User: The target is a VRR-NUC domain-containing protein.

Target sequence: MTKSESDIQSLILIYVTSLPESFAFRMNTGVSNNDGRFTRYGIPGQPDIFMIYRGRFIGVEVKTKTGRQSEKQKQWQRNCERAGGIYILARSVDDVRDRLMSEGLL

Starting binder sequence: SALEALEEQKPQIRKYLEEGGYPEAKRIYQKLEARMDKEAKSKEEIAEFQQKFMIFLLEQYAKQKKNPKALEFADYLQ

The predicted pose of the binder on its target:
């Protein structure tokens, strides 16, 4: 994970938590290496941010300009959208805001 | 621990969410999150806290909106 992606994620988190009636928080996923013993944490494919906003549940996956979803992330997205959720693949705060506007939530 | 505190606070968070008290529920979560940030001994513990809370919120949402697909999604995530 580059500092650029982490910076974008932090800006998005600040934005979504500032929205009135939003309930948003970070979701961490990764692999820990404890002297050659690998431990996975988080739900495979889960988005970087999960939120409930104005009657919708929303996953936000943050990517740099060239970042792509993994197959697990695509699966999570499909399950989310099948359940009626919104999934946002975001490269900026503007991407999140624009999607929320298009969904009629702003 | 912060995980035990989360379990203890779930009934109060649920009550606020059912009553439309999102600011109150959010304040409780923010205190729990701050506690987890200070007390967590591993990345796995932080992730478990986040996962448990996401599933809890999704379940409350699914029940409140009578959305069985969202409830199935919450079950799948466990």
């Amino acid at each position: 994970m580059t500092k650029s992606e982490s910076d974008i994620q932090s800006l998005i988190l600040i934005y979504v938590t500032s929205l009135p009636e939003s309930f948003a928080f970070r979701m961490n996923t990764g692999v820990s290496n404890n002297d050659g013993r690998f431990t996975r944490y988080g739900i495979p494919g889960q988005p970087d941010i999960f939120m409930i906003y104005r009657g919708r549940f929303i996953g936000v996956e943050v990517k740099t300009k060239t970042g792509r979803q993994s197959e697990k992330q695509k699966q999570w997205q499909r399950n989310c959208e099948r359940a009626g959720g919104i999934y946002i693949l975001a490269r900026s705060v503007d991407d999140v805001r624009d999607r929320l506007m298009s969904e009629g939530l702003l | 621990s912060a995980l035990e505190a989360l379990e203890e606070q779930k009934p109060q968070i649920r009550k606020y969410l059912e009553e439309g008290g999102y600011p109150e529920a959010k304040r409780i979560y923010q205190k729990l999150e701050a506690r987890m940030d200070k007390e967590a001994k591993s990345k796995e513990e932080i992730a478990e806290f986040q996962q448990k809370f996401m599933i809890f919120l999704l379940e409350q949402y699914a029940k409140q909106k009578k959305n069985p697909k969202a409830l199935e999604f919450a079950d799948y995530l466990q």

All structures and binding changes here are computed predictions, not laboratory measurements.

Would a variant with P to A at binder position 23 bind better or worse than the starting design?

Advisor: Neither; predicted binding is about the same. Position 23, in the binder's second helix, makes no steady target contact as proline or alanine. Nearby binder A25 gains a contact with target F23, to no evident benefit. The starting design remains the reference.

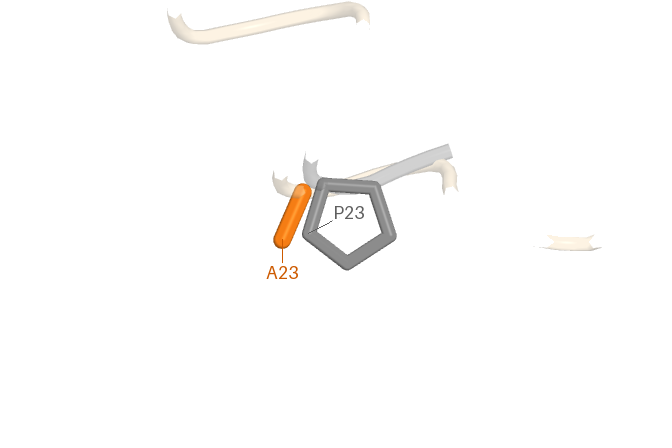
P to A at binder position 23, with the old side chain gray and the new one orange; target residues, blue in these close-ups, are too distant to appear here. In every panel, a dashed line is a polar contact in that particular model; the text follows the consensus of the predictions, so the two can differ.

User: Does combining L to F at position 58 with Y to N at position 76 damage binding?

Advisor: It does; predicted binding suffers. In the third helix, F58 keeps the leucine's contact with target F57 and also reaches A83. In the fourth, N76 loses the tyrosine's hydrogen bond to target N79. Either the added bulk or the lost bond could be responsible, and neither mutation is kept.

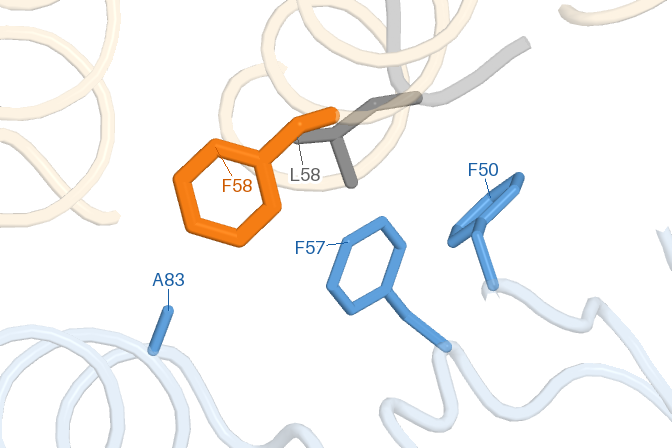
L to F at binder position 58, with target F50, F57 and A83.

User: Would you expect Q to E at position 60 to destabilise the complex?

Advisor: No, the complex is likely stabilised. Neither side chain at this third-helix position touches the target steadily, and binder Q50 even loses a side-chain hydrogen bond to target N28, so the contacts don't explain the gain. The variant with E60 becomes the reference.

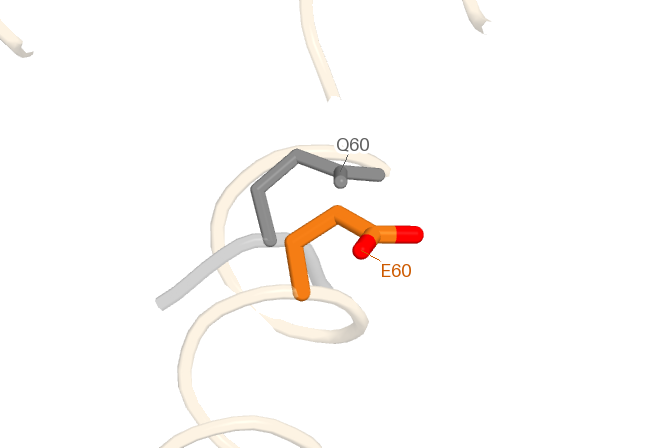
Q to E at binder position 60, with no target residue near enough to draw.

User: Would K to Q at position 26 make the binder better?

Advisor: Probably not; it looks unchanged. Both side chains lie against target F23, and the lysine's hydrogen bond to the backbone of target S22 gives way to one from glutamine to the backbone of A24. That appears to be an even trade, and K26 stays.

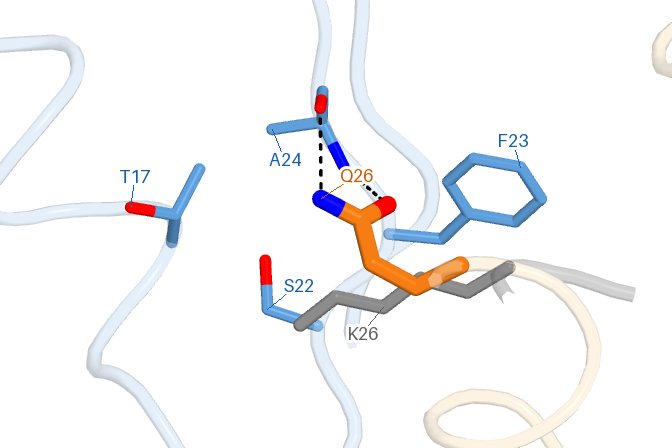
K to Q at binder position 26, with target T17, S22, F23 and A24.

User: Is A to E at position 70 predicted to improve on the reference?

Advisor: No, it is a large step backward in the prediction. A70, in the fourth helix, only grazes target A83, whereas glutamate presses against target F57. Binder Y61 loses its own contact with F57, and binder N67 loses its hydrogen bond to the A83 backbone. A larger, charged side chain probably disrupts this nonpolar patch, so A70 is retained.

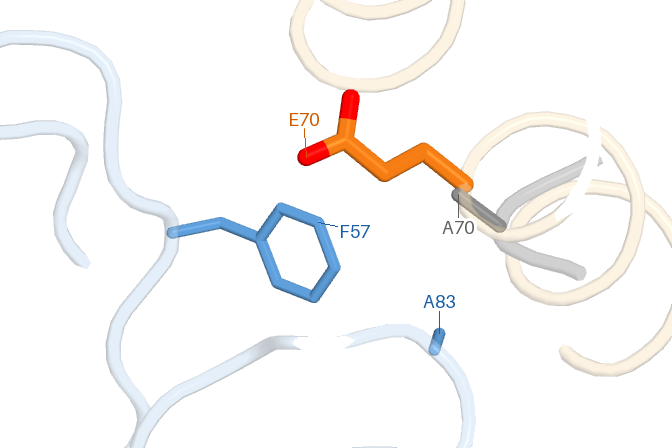
A to E at binder position 70, with target F57 and A83.

User: Would L to I at position 58 together with Y to L at position 61 bind better or worse?

Advisor: Better than the reference, as modelled. I58 keeps the leucine's contacts with target F50 and F57. Where Y61 rests only on F57, L61 also meets target I52 and G55. Along the same helix, binder M54 gains target W76 and binder K65 reaches G55. The compact aliphatic pair may fit this hydrophobic surface more closely, though the credit cannot be divided. Both mutations enter the reference.

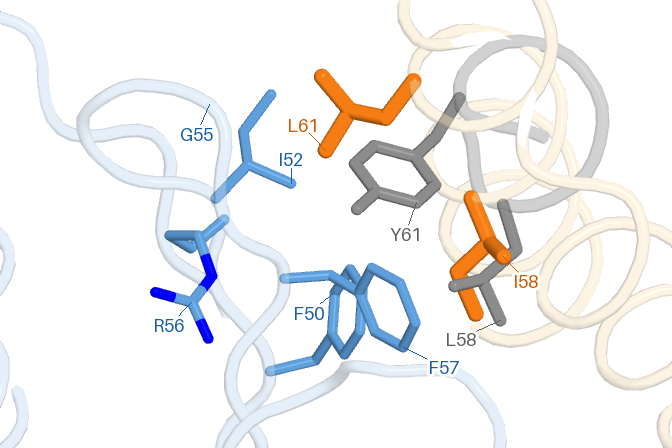
Y to L at binder position 61 and L to I at 58, with target F50, I52, G55, R56 and F57.

User: On this background, does P to A at position 23 harm binding?

Advisor: It doesn't; binding is predicted to improve. In the current reference, P23 leans on target E21, and A23 instead forms a backbone hydrogen bond with it. Alanine has the backbone NH that proline lacks, which may explain the gain. Neighbouring binder Y22 also acquires a contact with target Y53 and a hydrogen bond to the G55 backbone.

The same mutation looks neutral in the starting design, where this position has no steady contact, so its value seems to depend on context. A23 is carried forward.

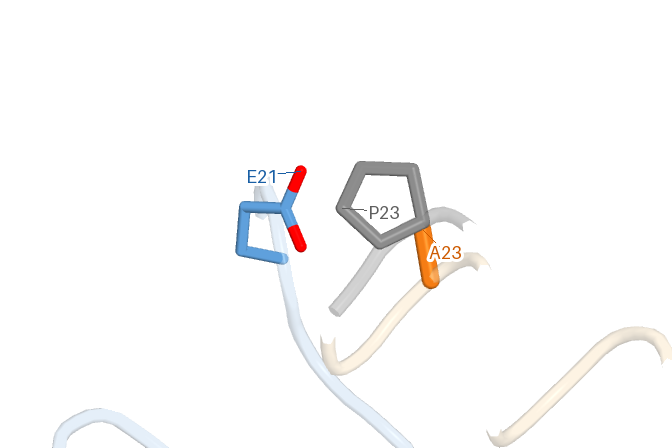
P to A at binder position 23, with target E21.

User: Is M to V at position 54 likely to destabilise the complex?

Advisor: Yes, the complex is likely destabilised. From the third helix, M54 touches target M27, F50 and W76. Valine keeps M27 and F50 and picks up F25, but falls short of W76, while binder L57 loses target F25 and F50. Methionine's length and flexibility seem to suit this hydrophobic site, and it stays.

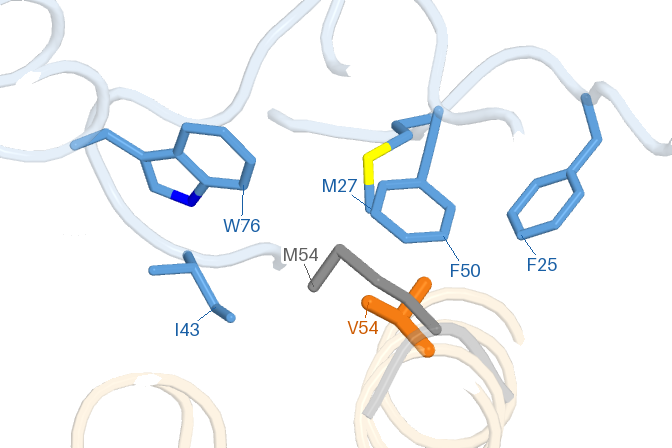
M to V at binder position 54, with target F25, M27, I43, F50 and W76.

User: Would A to G at position 47 make a better binder?

Advisor: Probably not; it looks worse. The methyl group of A47 sits against target Y41, while glycine only brushes Y41 and N28. Removing it gives up a small nonpolar contact and may also loosen the third helix, since glycine favors helices less than alanine does. The reference keeps A47.

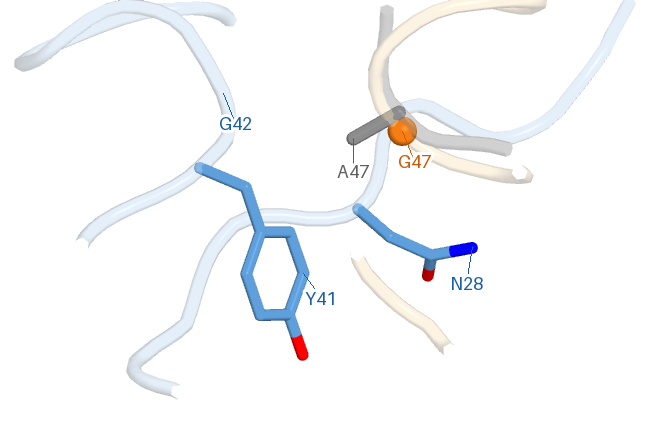
A to G at binder position 47, with target N28, Y41 and G42.

User: Is Y to R at position 22 an improvement?

Advisor: No, it is predicted to be a step backward. Binder Y22 lies along target E21, I52 and Y53, with hydrogen bonds involving E21 and the G55 backbone. Arginine forms a salt bridge with E21 but gives up the rest of that surface. The charge pair apparently cannot make up for the ring's packing and hydrogen bonding, so Y22 remains.

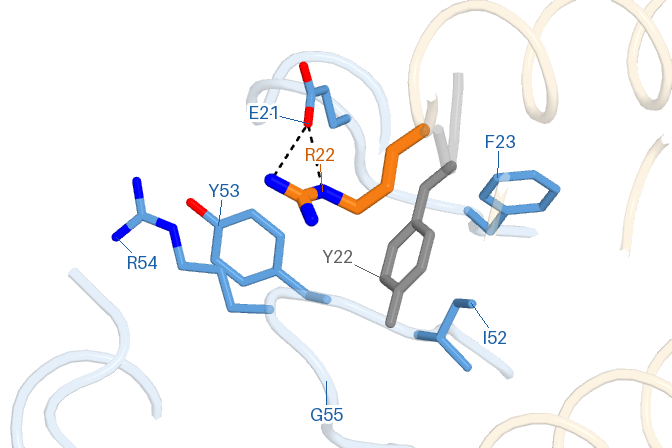
Y to R at binder position 22, with target E21, F23, I52, Y53, R54 and G55.

User: Would Q to F at position 50 plus M to F at position 54 bind better or worse than the reference?

Advisor: Far worse, by prediction. Binder Q50 hydrogen-bonds to the backbone of target R26 and N28 while touching F25, M27 and N28. A phenylalanine side chain cannot make those bonds and keeps only the F25 contact. At position 54, the new ring trades target W76 for F25, and binder Y22 also loses much of its hold. The missing backbone bonds are a plausible cause, but this variant doesn't separate the mutations. Both are dropped.

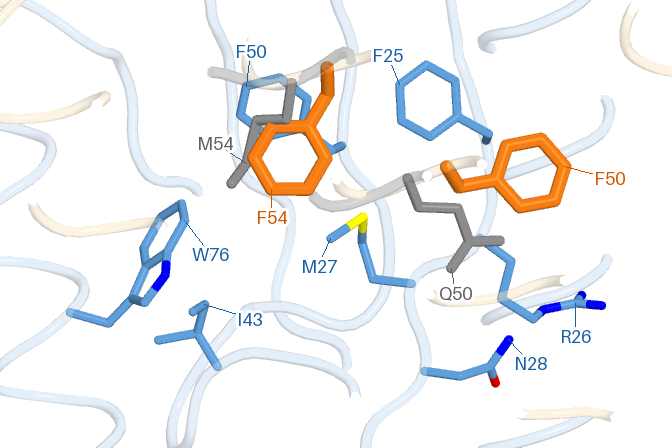
M to F at binder position 54 and Q to F at 50, with target F25, R26, M27, N28, I43, F50 and W76.

User: Does L to F at position 77 damage binding?

Advisor: It does; modelled binding suffers. Near the end of the fourth helix, leucine and phenylalanine both touch target I43 and W76, so the contacts offer no clear explanation. A flat, rigid ring may simply fit there less well. L77 stays.

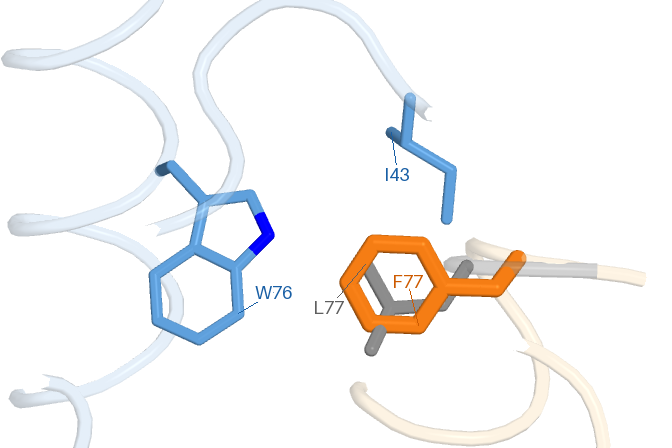
L to F at binder position 77, with target I43 and W76.

User: Would you expect L to K at position 57 to destabilise the complex?

Advisor: Yes, the complex is likely destabilised, and severely. Binder L57 nestles among target F23, F25, F50 and I52. Lysine holds on to F23 and I52 alone, and binder Y22 loses its contacts with target I52, Y53 and G55. Bringing a charge into so hydrophobic a site is probably costly. The mutation is not kept.

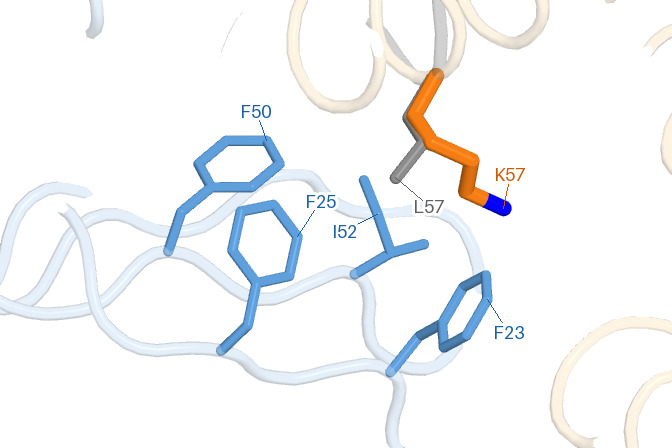
L to K at binder position 57, with target F23, F25, F50 and I52.

User: Would Y to D at position 76 make the binder better?

Advisor: Probably not; it looks unchanged. In this reference, binder Y76 only skims target Q75 and N79, and aspartate makes no steady contact, so there seems little to lose. This hints that F58 is the costlier half of the earlier pairing with N76, although both the substitution and the background differ. Y76 remains.

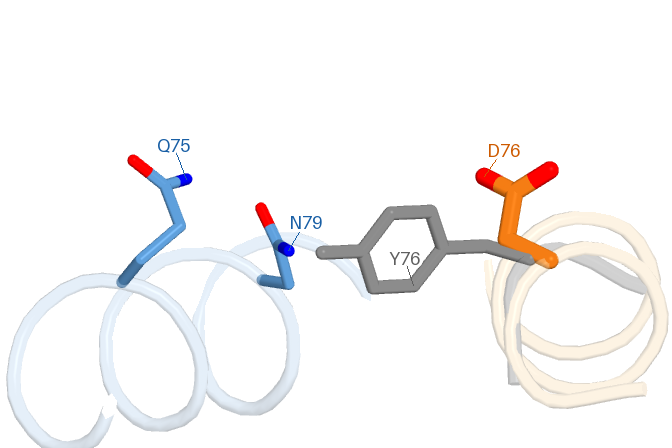
Y to D at binder position 76, with target Q75 and N79.

User: Is K to I at position 43, combined with A to H at position 47, predicted to be an improvement?

Advisor: No, the prediction is a large step backward. Both positions contact target Y41 before and after, and H47 additionally reaches N28. However, binder E44 loses its hydrogen bond to target S32, and binder L57 loses target F23. Histidine may be too bulky for the space alanine fills, but a cost from I43 cannot be excluded. The reference is unchanged.

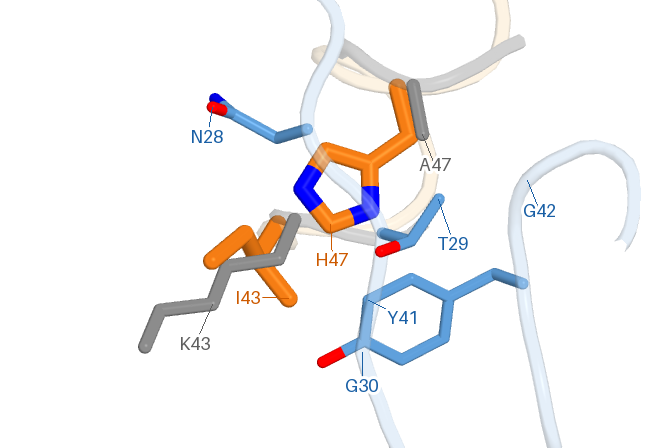
A to H at binder position 47 and K to I at 43, with target N28, T29, G30, Y41 and G42.

User: Would E to L at position 44 bind better or worse?

Advisor: Worse than the reference, as computed. Early in the third helix, E44 both rests on target Y41 and hydrogen-bonds to S32. Leucine preserves the packing but cannot form the bond, and binder Y22 loses its links to target Y53 and G55. A polar tip appears useful here, so E44 is retained.

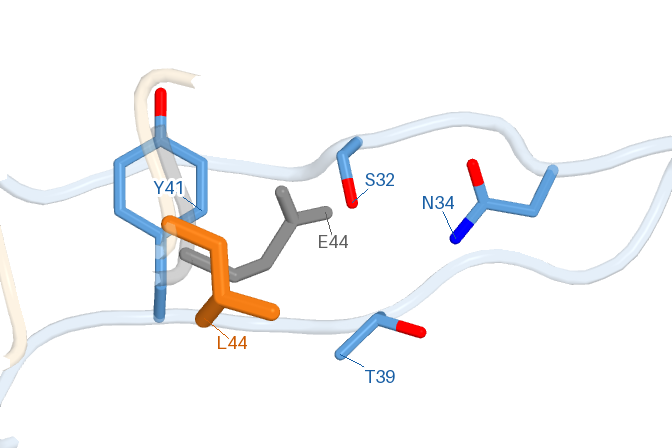
E to L at binder position 44, with target S32, N34, T39 and Y41.

User: Do Y to F at position 29 and L to H at position 77 together hurt binding?

Advisor: They do; predicted binding suffers. In the second helix, F29 keeps the tyrosine's contacts with target F23 and F25. H77 still touches target I43 but loses W76. That loss makes histidine the likelier cause, and would fit a preference for leucine over rings at 77, but the missing hydroxyl at 29 could also matter. Neither mutation is adopted.

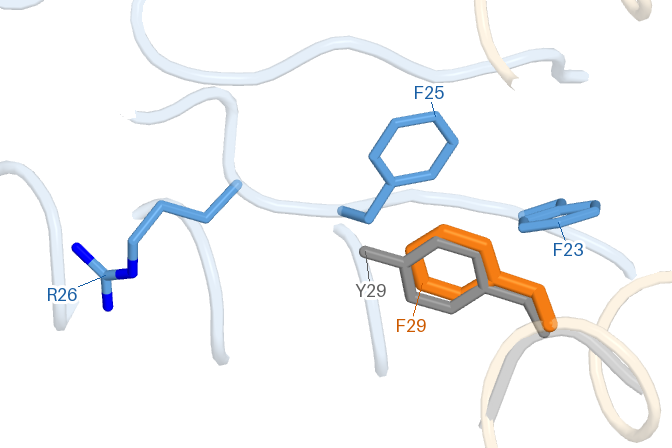
Y to F at binder position 29, with target F23, F25 and R26.

User: Would L to V at position 57 destabilise the complex?

Advisor: Yes, it is likely destabilised. Valine keeps target F50 and I52 but no longer reaches F23 or F25. The predicted loss is smaller than with lysine, which suggests that this site needs both nonpolar character and leucine's reach. L57 stays.

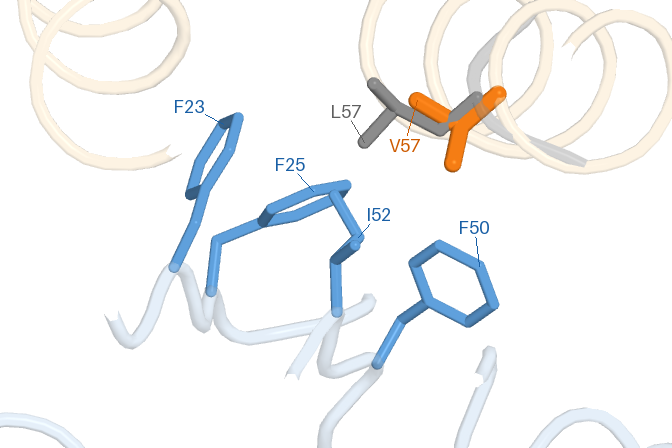
L to V at binder position 57, with target F23, F25, F50 and I52.

User: Which design is best overall, and what does this target want from a binder?

Advisor: The best carries Q to E at position 60, L to I at 58, Y to L at 61 and P to A at 23. It is predicted to bind far better than the starting design, with a confidently modelled interface.

Its sequence is: SALEALEEQKPQIRKYLEEGGYAEAKRIYQKLEARMDKEAKSKEEIAEFQQKFMIFLIEELAKQKKNPKALEFADYLQ

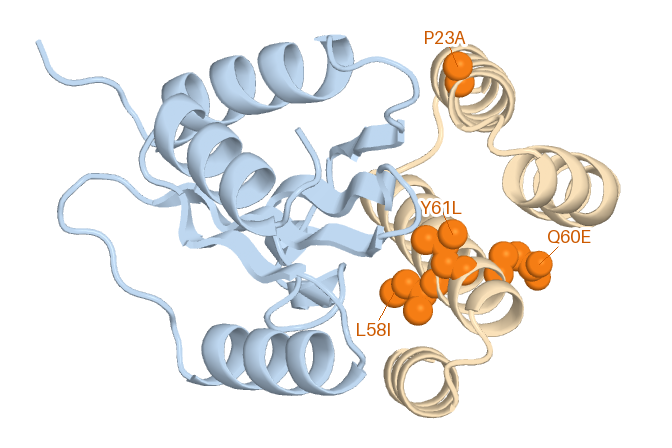
The whole final complex, with the target pale blue, the binder pale orange and side chains that differ from the start as orange spheres.

The predictions favor a well-fitted hydrophobic face on the third helix. Binder M54, L57, I58 and L61 cover target F23, F25, M27, F50, I52, F57 and W76, with a long, flexible side chain preferred at 54 and leucine at 57. The fourth helix adds a small A70 beside target F57 and an aliphatic L77 against I43 and W76. Binder F73 also makes broad contact there, though no variant tests it.

Around that core, the predictions favor tyrosine at binder position 22, a free backbone NH at 23 near target E21, and alanine at 47 against target Y41. Polar side chains appear useful at 44, for target S32, and probably at 50, for the backbone of target R26 and N28. E60 is favored for no visible reason, while positions 26 and 76 tolerate the single mutations tried.

The changes to avoid, as modelled, are charges at 57 or 70, shorter side chains at 47, 54 or 57, rings at 77, and trading away the hydrogen-bonding side chains at 22 and 44.